Variants of a minibinder against a Corallococcus response regulator

The target is a response regulator from Corallococcus, possibly a single domain of it.

Target sequence: MSRAPPTLLLVEDDSDLRDALVEILVAEGHTVAATASGDEALAWLEAHPCPALLLVDMWTPRKDSWRLLDTLHREPRFADLPVMAISSSEERHPAIREVLSKPFDREALLAGVRRFVHPLH

Starting binder: PEPALREARRLGQEFRRAGLSEREKRRASAQFVKNAKAAVGVYLLSEGEYRSVLLQMIFIFYSFL

Here is the predicted structure of the unmutated complex.
């Protein structure tokens, strides 16, 4: 008896990096929804059940990513949505649960994700 | 393709040490992707193998910036 796998929601505006991240996560057995912007991510969140993890690259322009995070922090329906931020610097938004600091490798990315989501094998 | 992956790591480390601004990082990433496509294109790889190597190089380089 199977159930729908939990979804990782990815926000990354660089199409090459977005494809690379999706490939790594899918190869590990994750189900990934990939979006190019905070606004696209918000639209996705309105249309689907709450994902198991939001992974956001803070390299995405600050205005866009902070607007997304403000919305998540403000709305009670997202109170239990874990947010992992990929960043080269320290991020201090109340919506962020964990920061994946650069530099990191594939193992660090996957280990961080596994703290919130178990892949299908 | 190990030499290509090692070069991606070397360049990522070098550019991290350079202390680039965010704009400089985006320019460096765009140039890296262009160069990586050309470099991998000289190998006689299947489309799947080409894509896999290219995406690994991109991930490695980006992970340092």
């Amino acid at each position: 008896m199977s159930r729908a796998p939990p979804t990782l929601l990815l926000v990354e505006d660089d199409s090459d990096l977005r494809d690379a991240l999706v490939e790594i996560l899918v190869a590990e057995g994750h189900t990934v929804a990939a979006t190019a912007s905070g606004d696209e991510a918000l639209a996705w969140l309105e249309a689907h059940p709450c994902p198991a993890l939001l992974l956001v690259d803070m390299w995405t322009p600050r205005k866009d990513s902070w607007r997304l995070l403000d919305t998540l922090h403000r709305e009670p329906r997202f109170a239990d949505l874990p947010v992992m931020a990929i960043s080269s610097s320290e991020e201090r938004h109340p919506a962020i649960r964990e920061v994946l600091s650069k530099p990191f490798d594939r193992e660090a990315l996957l280990a961080g994700v596994r703290r919130f989501v178990h892949p299908l094998h | 393709p190990e030499p290509a992956l090692r070069e991606a790591r070397r360049l990522g480390q070098e550019f991290r040490r350079a202390g680039l601004s965010e704009r400089e990082k985006r320019r460096a990433s765009a140039q890296f992707v262009k160069n990586a496509k050309a470099a991998v294109g000289v190998y006689l790889l299947s489309e799947g193998e080409y894509r896999s190597v290219l995406l690994q190089m991109i991930f490695i380089f980006y992970s340092f910036l």

All structures and binding changes here are computed, and none has been checked by experiment.

The first mutant is K25E, with the starting binder as the reference. K25, on the binder's second helix, rests against target W59 and hydrogen bonds to target S88. From what the model says, K25E likely diminishes binding a great deal. The binder no longer settles into a reliable pose. Glutamate is shorter than lysine and opposite in charge, so it probably can neither cover the tryptophan as well nor donate the hydrogen bond.

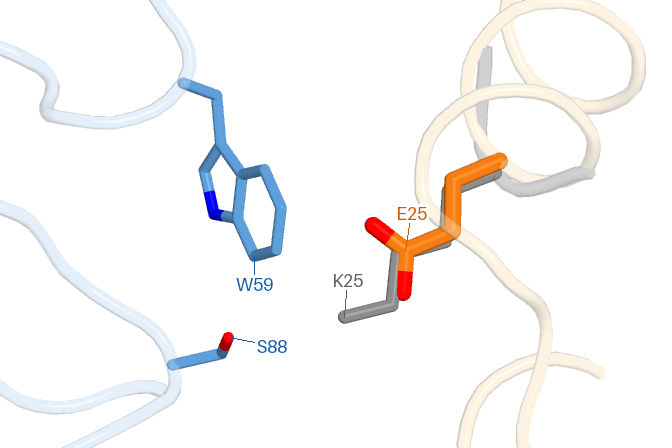
K25E beside target W59 and S88, with the old side chain in gray, the new one in orange and target residues in blue. Dashes in these pictures mark polar contacts in a single prediction; only those that persist from model to model count as bonds in the text.

Next is S63E, on the binder's third helix. S63 sits against target F104 and hydrogen bonds to its backbone through both main chain and side chain. Adding S63E is expected to make binding much weaker. No trustworthy complex emerges. A small hydroxyl can tuck in beside a backbone, whereas glutamate would likely crowd the spot and partly bury a charge.

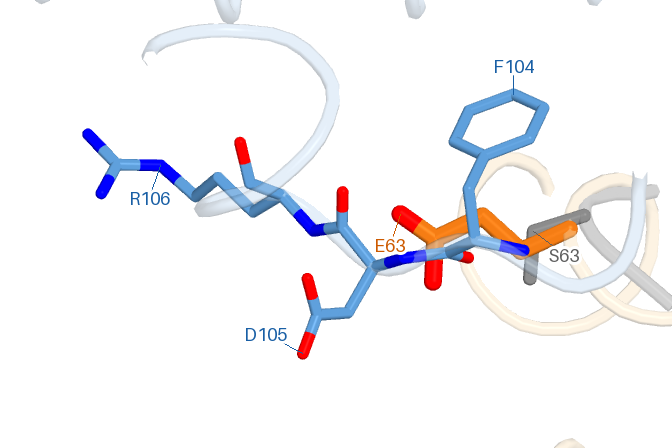
S63E, laid onto the reference pose, with target F104, D105 and R106.

F59L and Y62F come together, both on the third helix. Binder F59 lies among target L21, I24, F104, D105, R106 and L109, while binder Y62 touches target L17 and W59. The sequence containing both is predicted to bind far more loosely. Its placement is uncertain. One edit removes a ring and the other a hydroxyl, and this mutant cannot separate their effects.

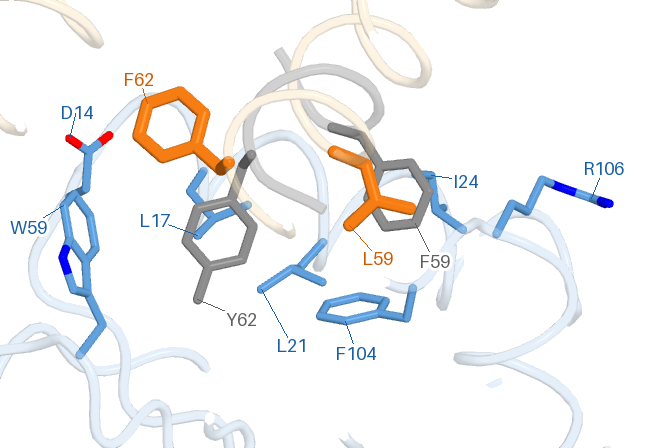
F59L and Y62F among target L17, L21, I24, W59 and F104.

F59Q changes only the phenylalanine in that largely hydrophobic pocket around target L21, I24 and F104. With F59Q introduced, computed affinity falls sharply. The model finds no convincing way to dock it, plausibly because a polar amide gives up water and gets little back from greasy neighbors.

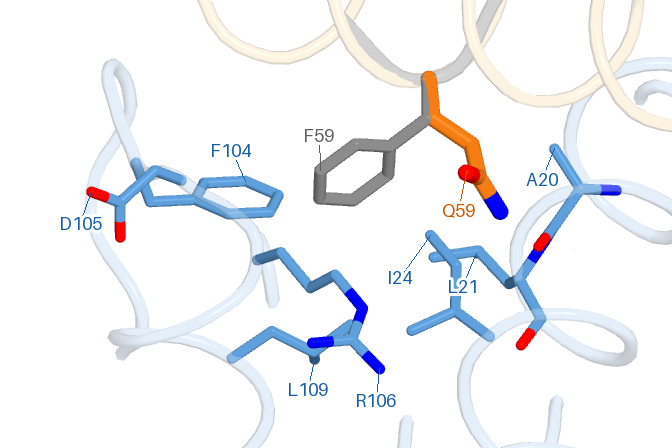
F59Q, laid onto the reference pose, with target L21, I24, F104 and L109.

F59L on its own offers the same pocket a smaller hydrophobe in place of the ring. According to the model, it likely diminishes binding severely. The pose is again unreliable, so the earlier pair did not need Y62F to fail. In this reference, the interface may depend on the full surface that phenylalanine buries.

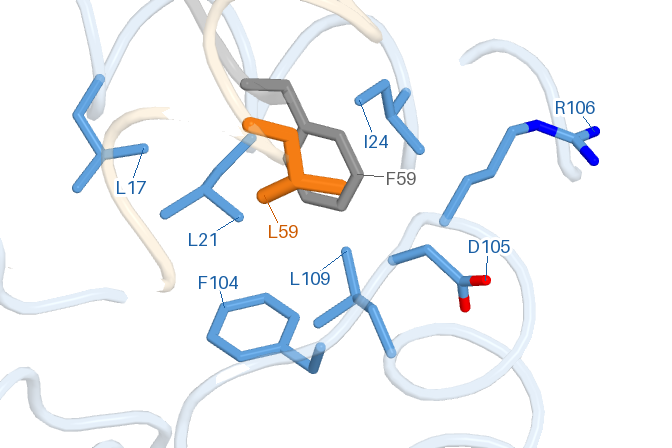
F59L with target L21, I24, F104, R106 and L109.

F59Y keeps the ring that meets target L21, I24 and L109 and puts a hydroxyl on its tip. Adding it should, by prediction, make binding much weaker. There is no dependable structure to inspect, but the hydroxyl may be pushed into nonpolar surroundings without room or a partner.

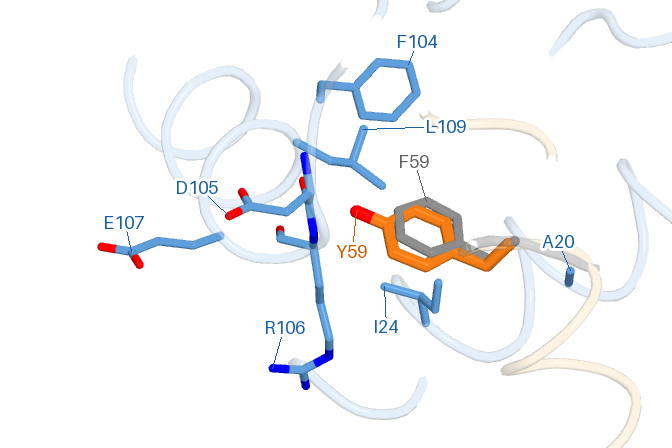
F59Y, laid onto the reference pose, with target I24, F104, R106 and L109.

R26S is on the second helix. Binder R26 forms a salt bridge with target D13, lies against target W59 and hydrogen bonds to that residue's backbone. The sequence containing R26S is modelled as binding far more loosely. It has no well-defined position on the target. Serine is uncharged and presumably too short to take over the arginine's jobs.

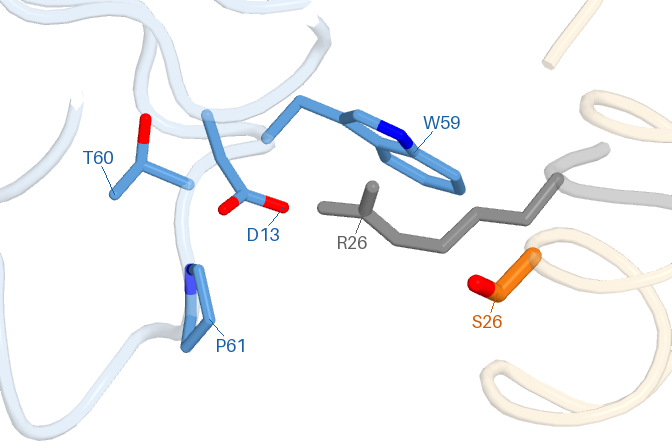
R26S near target D13, W59, T60 and P61.

The next mutant combines E22I and I58N. Binder E22, on the second helix, only grazes target W59 and S88, and binder I58, on the third, leans on target D16. With both introduced, predicted affinity drops steeply. The docking becomes doubtful. A polar residue beside binder F59 could disrupt the hydrophobic face, though E22I may be just as responsible.

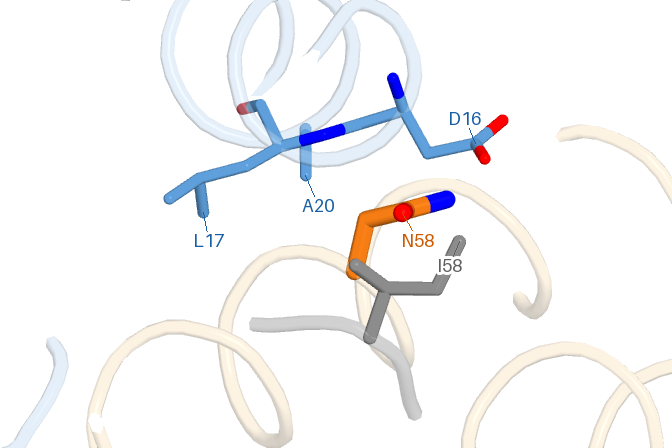
I58N, laid onto the reference pose, with target D16, L17 and A20.

F59V puts a short, branched side chain where the ring reaches target L21, I24 and F104. From what the model says, it likely diminishes binding greatly. No clear binding mode remains. Valine probably leaves much of the pocket empty, and its beta branching is also a poor fit for a helix.

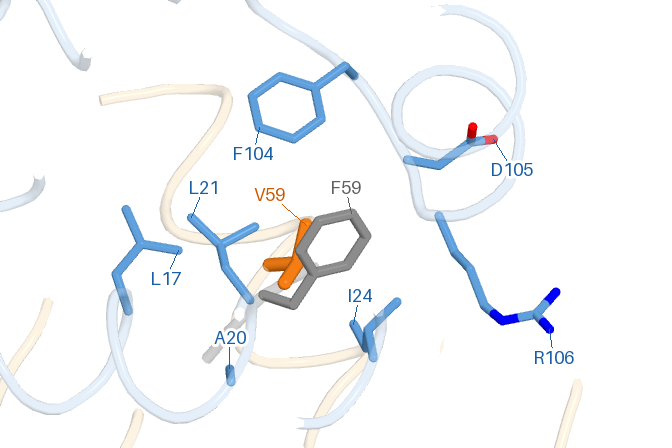
F59V with target A20, L21, I24 and F104.

S29P alters a second-helix serine that just brushes target W59. Adding S29P is expected to make binding far weaker. The model cannot place this binder with any assurance. Since serine contributes so little contact, the likelier cause is proline distorting the helix that carries binder K25 and R26.

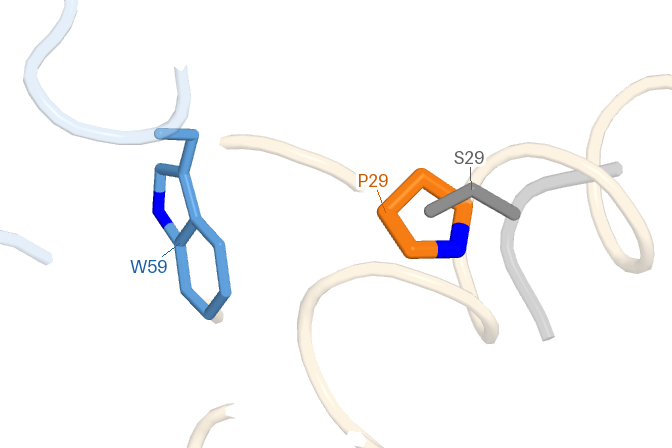
S29P next to target W59.

R26L is paired with Y62F. Binder R26 engages target D13 and W59, and binder Y62 lies against target L17 and W59. The sequence containing the pair is predicted to bind much more loosely. The complex is too uncertain to read. Losing the arginine's polar interactions would fit the R26S result, but the missing tyrosine hydroxyl may matter too.

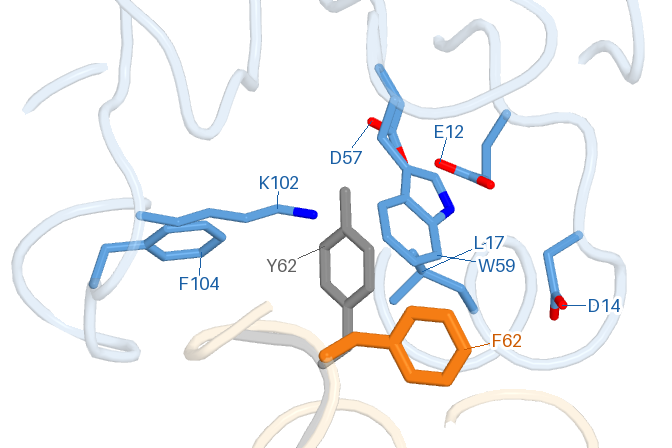
Y62F with target L17, D57, W59, K102 and F104.

R51K and F59W both sit on the third helix. Binder R51 makes a salt bridge to target E23, and binder F59 occupies the pocket by target I24 and F104. With these introduced, computed affinity falls a long way. No credible pose results. Lysine keeps the charge, so an oversized indole is the more natural suspect, although the pair does not prove it.

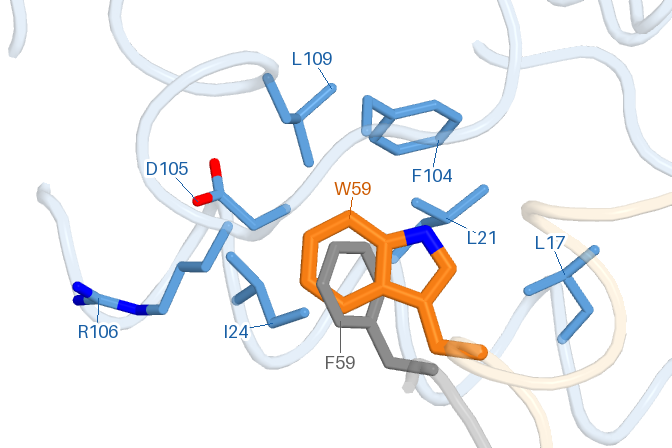
Binder edit F59W with target L21, I24, F104 and L109.

S29F returns to the second-helix serine at the edge of target W59. According to the model, S29F likely enhances binding greatly. The new ring packs against target D14, L17 and W59. Elsewhere, binder I58 gains contact with target L17, and binder Y62 with target D57 and F104. Phenylalanine seems to fill a gap that serine leaves open, helping the third helix seat as well. This mutant becomes the reference.

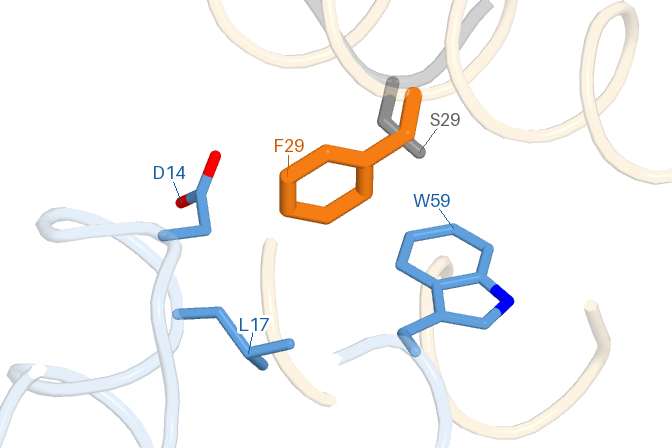
S29F with target D14, L17 and W59.

On that background comes F59H, replacing the ring that touches target L21, I24, F104, D105, R106 and L109. Adding F59H is predicted to make binding much weaker. Histidine holds on to only target I24 and R106, which suggests that a smaller, polar ring is a poor match for this pocket. The reference keeps F59.

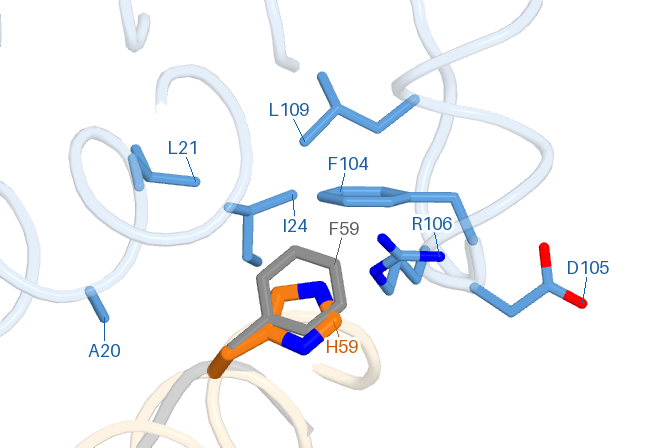
F59H with target L21, I24, F104, R106 and L109.

L55A trims a third-helix leucine lying across target D19, A20 and E23. The sequence containing L55A is modelled as binding more tightly. Alanine still meets target A20 and E23 but leaves D19, and binder I58 loses its contact with target D16. The contacts alone do not explain the gain, though a small residue may sit more easily against this partly acidic helix. L55A joins S29F in the reference.

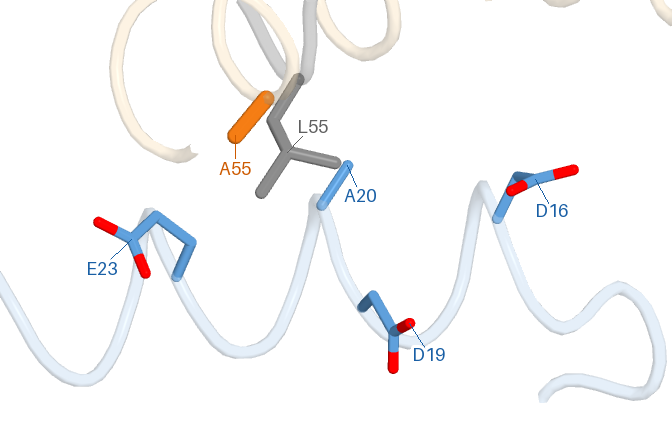
L55A facing target D16, D19, A20 and E23.

Y50K and F59L are then made together on the third helix. Binder Y50 has no lasting contact with the target, while binder F59 fills its usual pocket. With both introduced, predicted affinity rises. K50 also stays off the target. L59 touches target I24, F104, R106 and L109 but not L21 or D105. Binder A55 picks up target I24, and binder S63 loses its main-chain hydrogen bond to target F104.

Neither edit can take the credit alone. F59L is very damaging in the starting binder, so context evidently matters. Perhaps F29 and A55 make the interface less dependent on a large ring, or K50 helps indirectly. Both edits are carried into the reference.

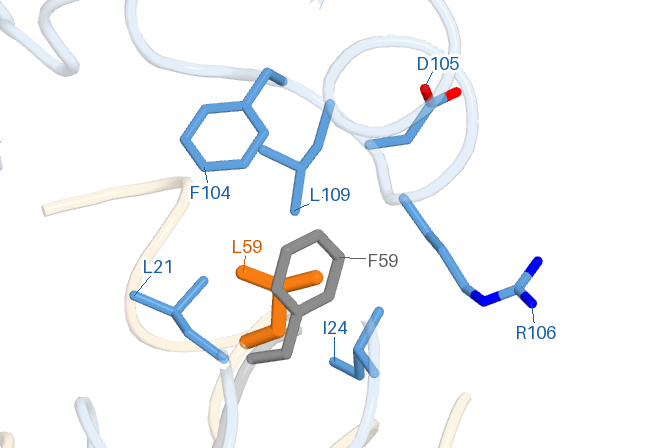
F59L with target L21, I24, F104, D105, R106 and L109.

E22R reverses the charge of a second-helix residue that, in this reference, hydrogen bonds to target W59. From what the model says, E22R likely has little effect on binding. Arginine hydrogen bonds to the backbone of target W59 and T60, apparently trading one polar interaction for others of similar worth. The reference keeps E22.

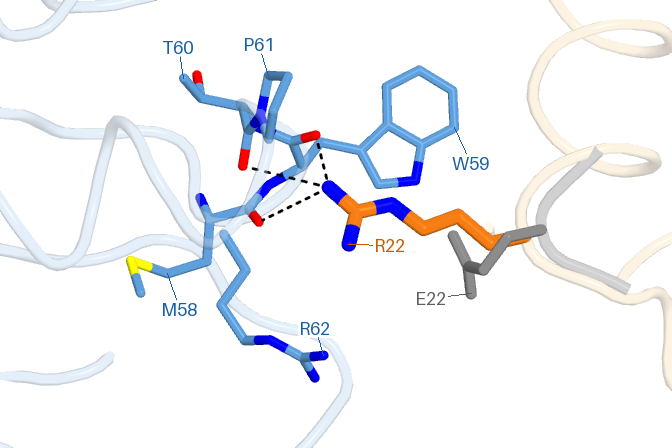
E22R beside the target stretch from M58 to R62, including W59 and T60.

R51K is now tried alone, at the binder arginine that pairs with target E23. Adding it is expected to leave binding about the same. Lysine rests against E23 without the salt bridge, so that bridge seems to add little here. This also fits F59W being the trouble in the earlier pair, though the background differs. R51 stays.

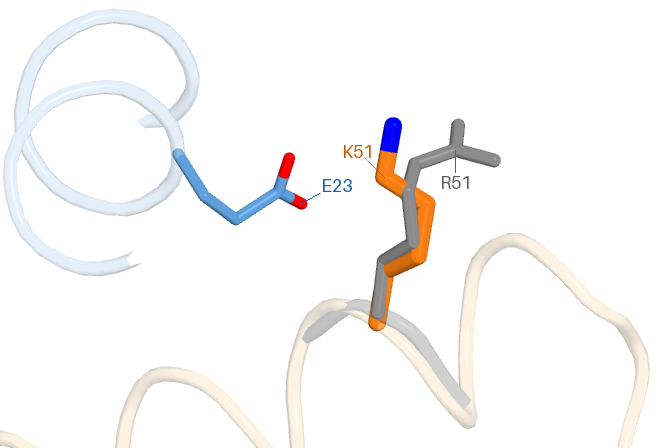
R51K opposite target E23.

L65D changes the binder's C-terminal residue, which lies in a loop against target W59. The sequence containing L65D is predicted to bind far more loosely. D65 makes a backbone hydrogen bond to target S88, but the packing on W59 is gone. That bond probably cannot repay the loss of hydrophobic cover on the tryptophan, and L65 is retained.

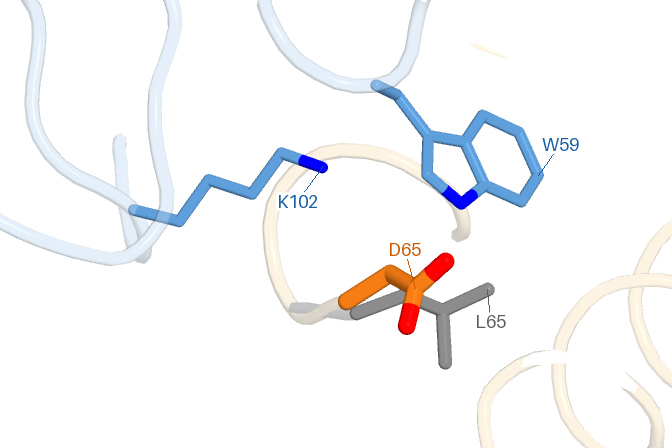
L65D with target W59 and K102.

The best design overall carries S29F, Y50K, L55A and F59L. It has a confidently modelled interface and is predicted to bind far better than the starting binder.

Final sequence: PEPALREARRLGQEFRRAGLSEREKRRAFAQFVKNAKAAVGVYLLSEGEKRSVLAQMILIFYSFL

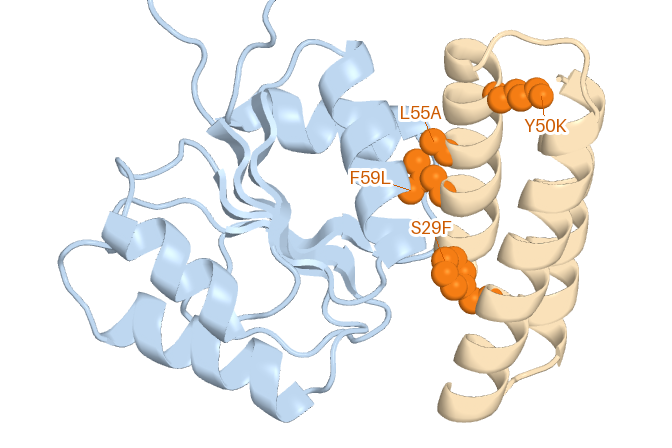
The whole final complex, with the target in pale blue, the binder in pale orange and side chains that differ from the start as orange spheres.

The predictions favor a binder that covers two hydrophobic areas. Around target L17 and W59, they favor a large nonpolar ring at binder position 29, the clearest single gain. It is supported by binder I58 on L17, binder R26 and L65 on W59, and binder Y62 on both. In the final model Y62 also hydrogen bonds to target D57, though the hydroxyl's value is never tested alone. In the pocket by target I24, F104, R106 and L109, binder position 59 needs a nonpolar side chain of suitable size: phenylalanine, or leucine in the company of the other retained edits.

Small residues are favored at binder position 55, where alanine faces target A20, and at 63, where serine hydrogen bonds to the backbone of target F104. The polar rim looks more forgiving, with glutamate or arginine serving at binder position 22 and arginine or lysine at 51. On the binder, the predictions argue against polar residues or valine at 59, and probably tryptophan too, and against aspartate at 65. Judging from the starting background, they also disfavor glutamate at 25 or 63, proline at 29 and giving up the arginine at 26.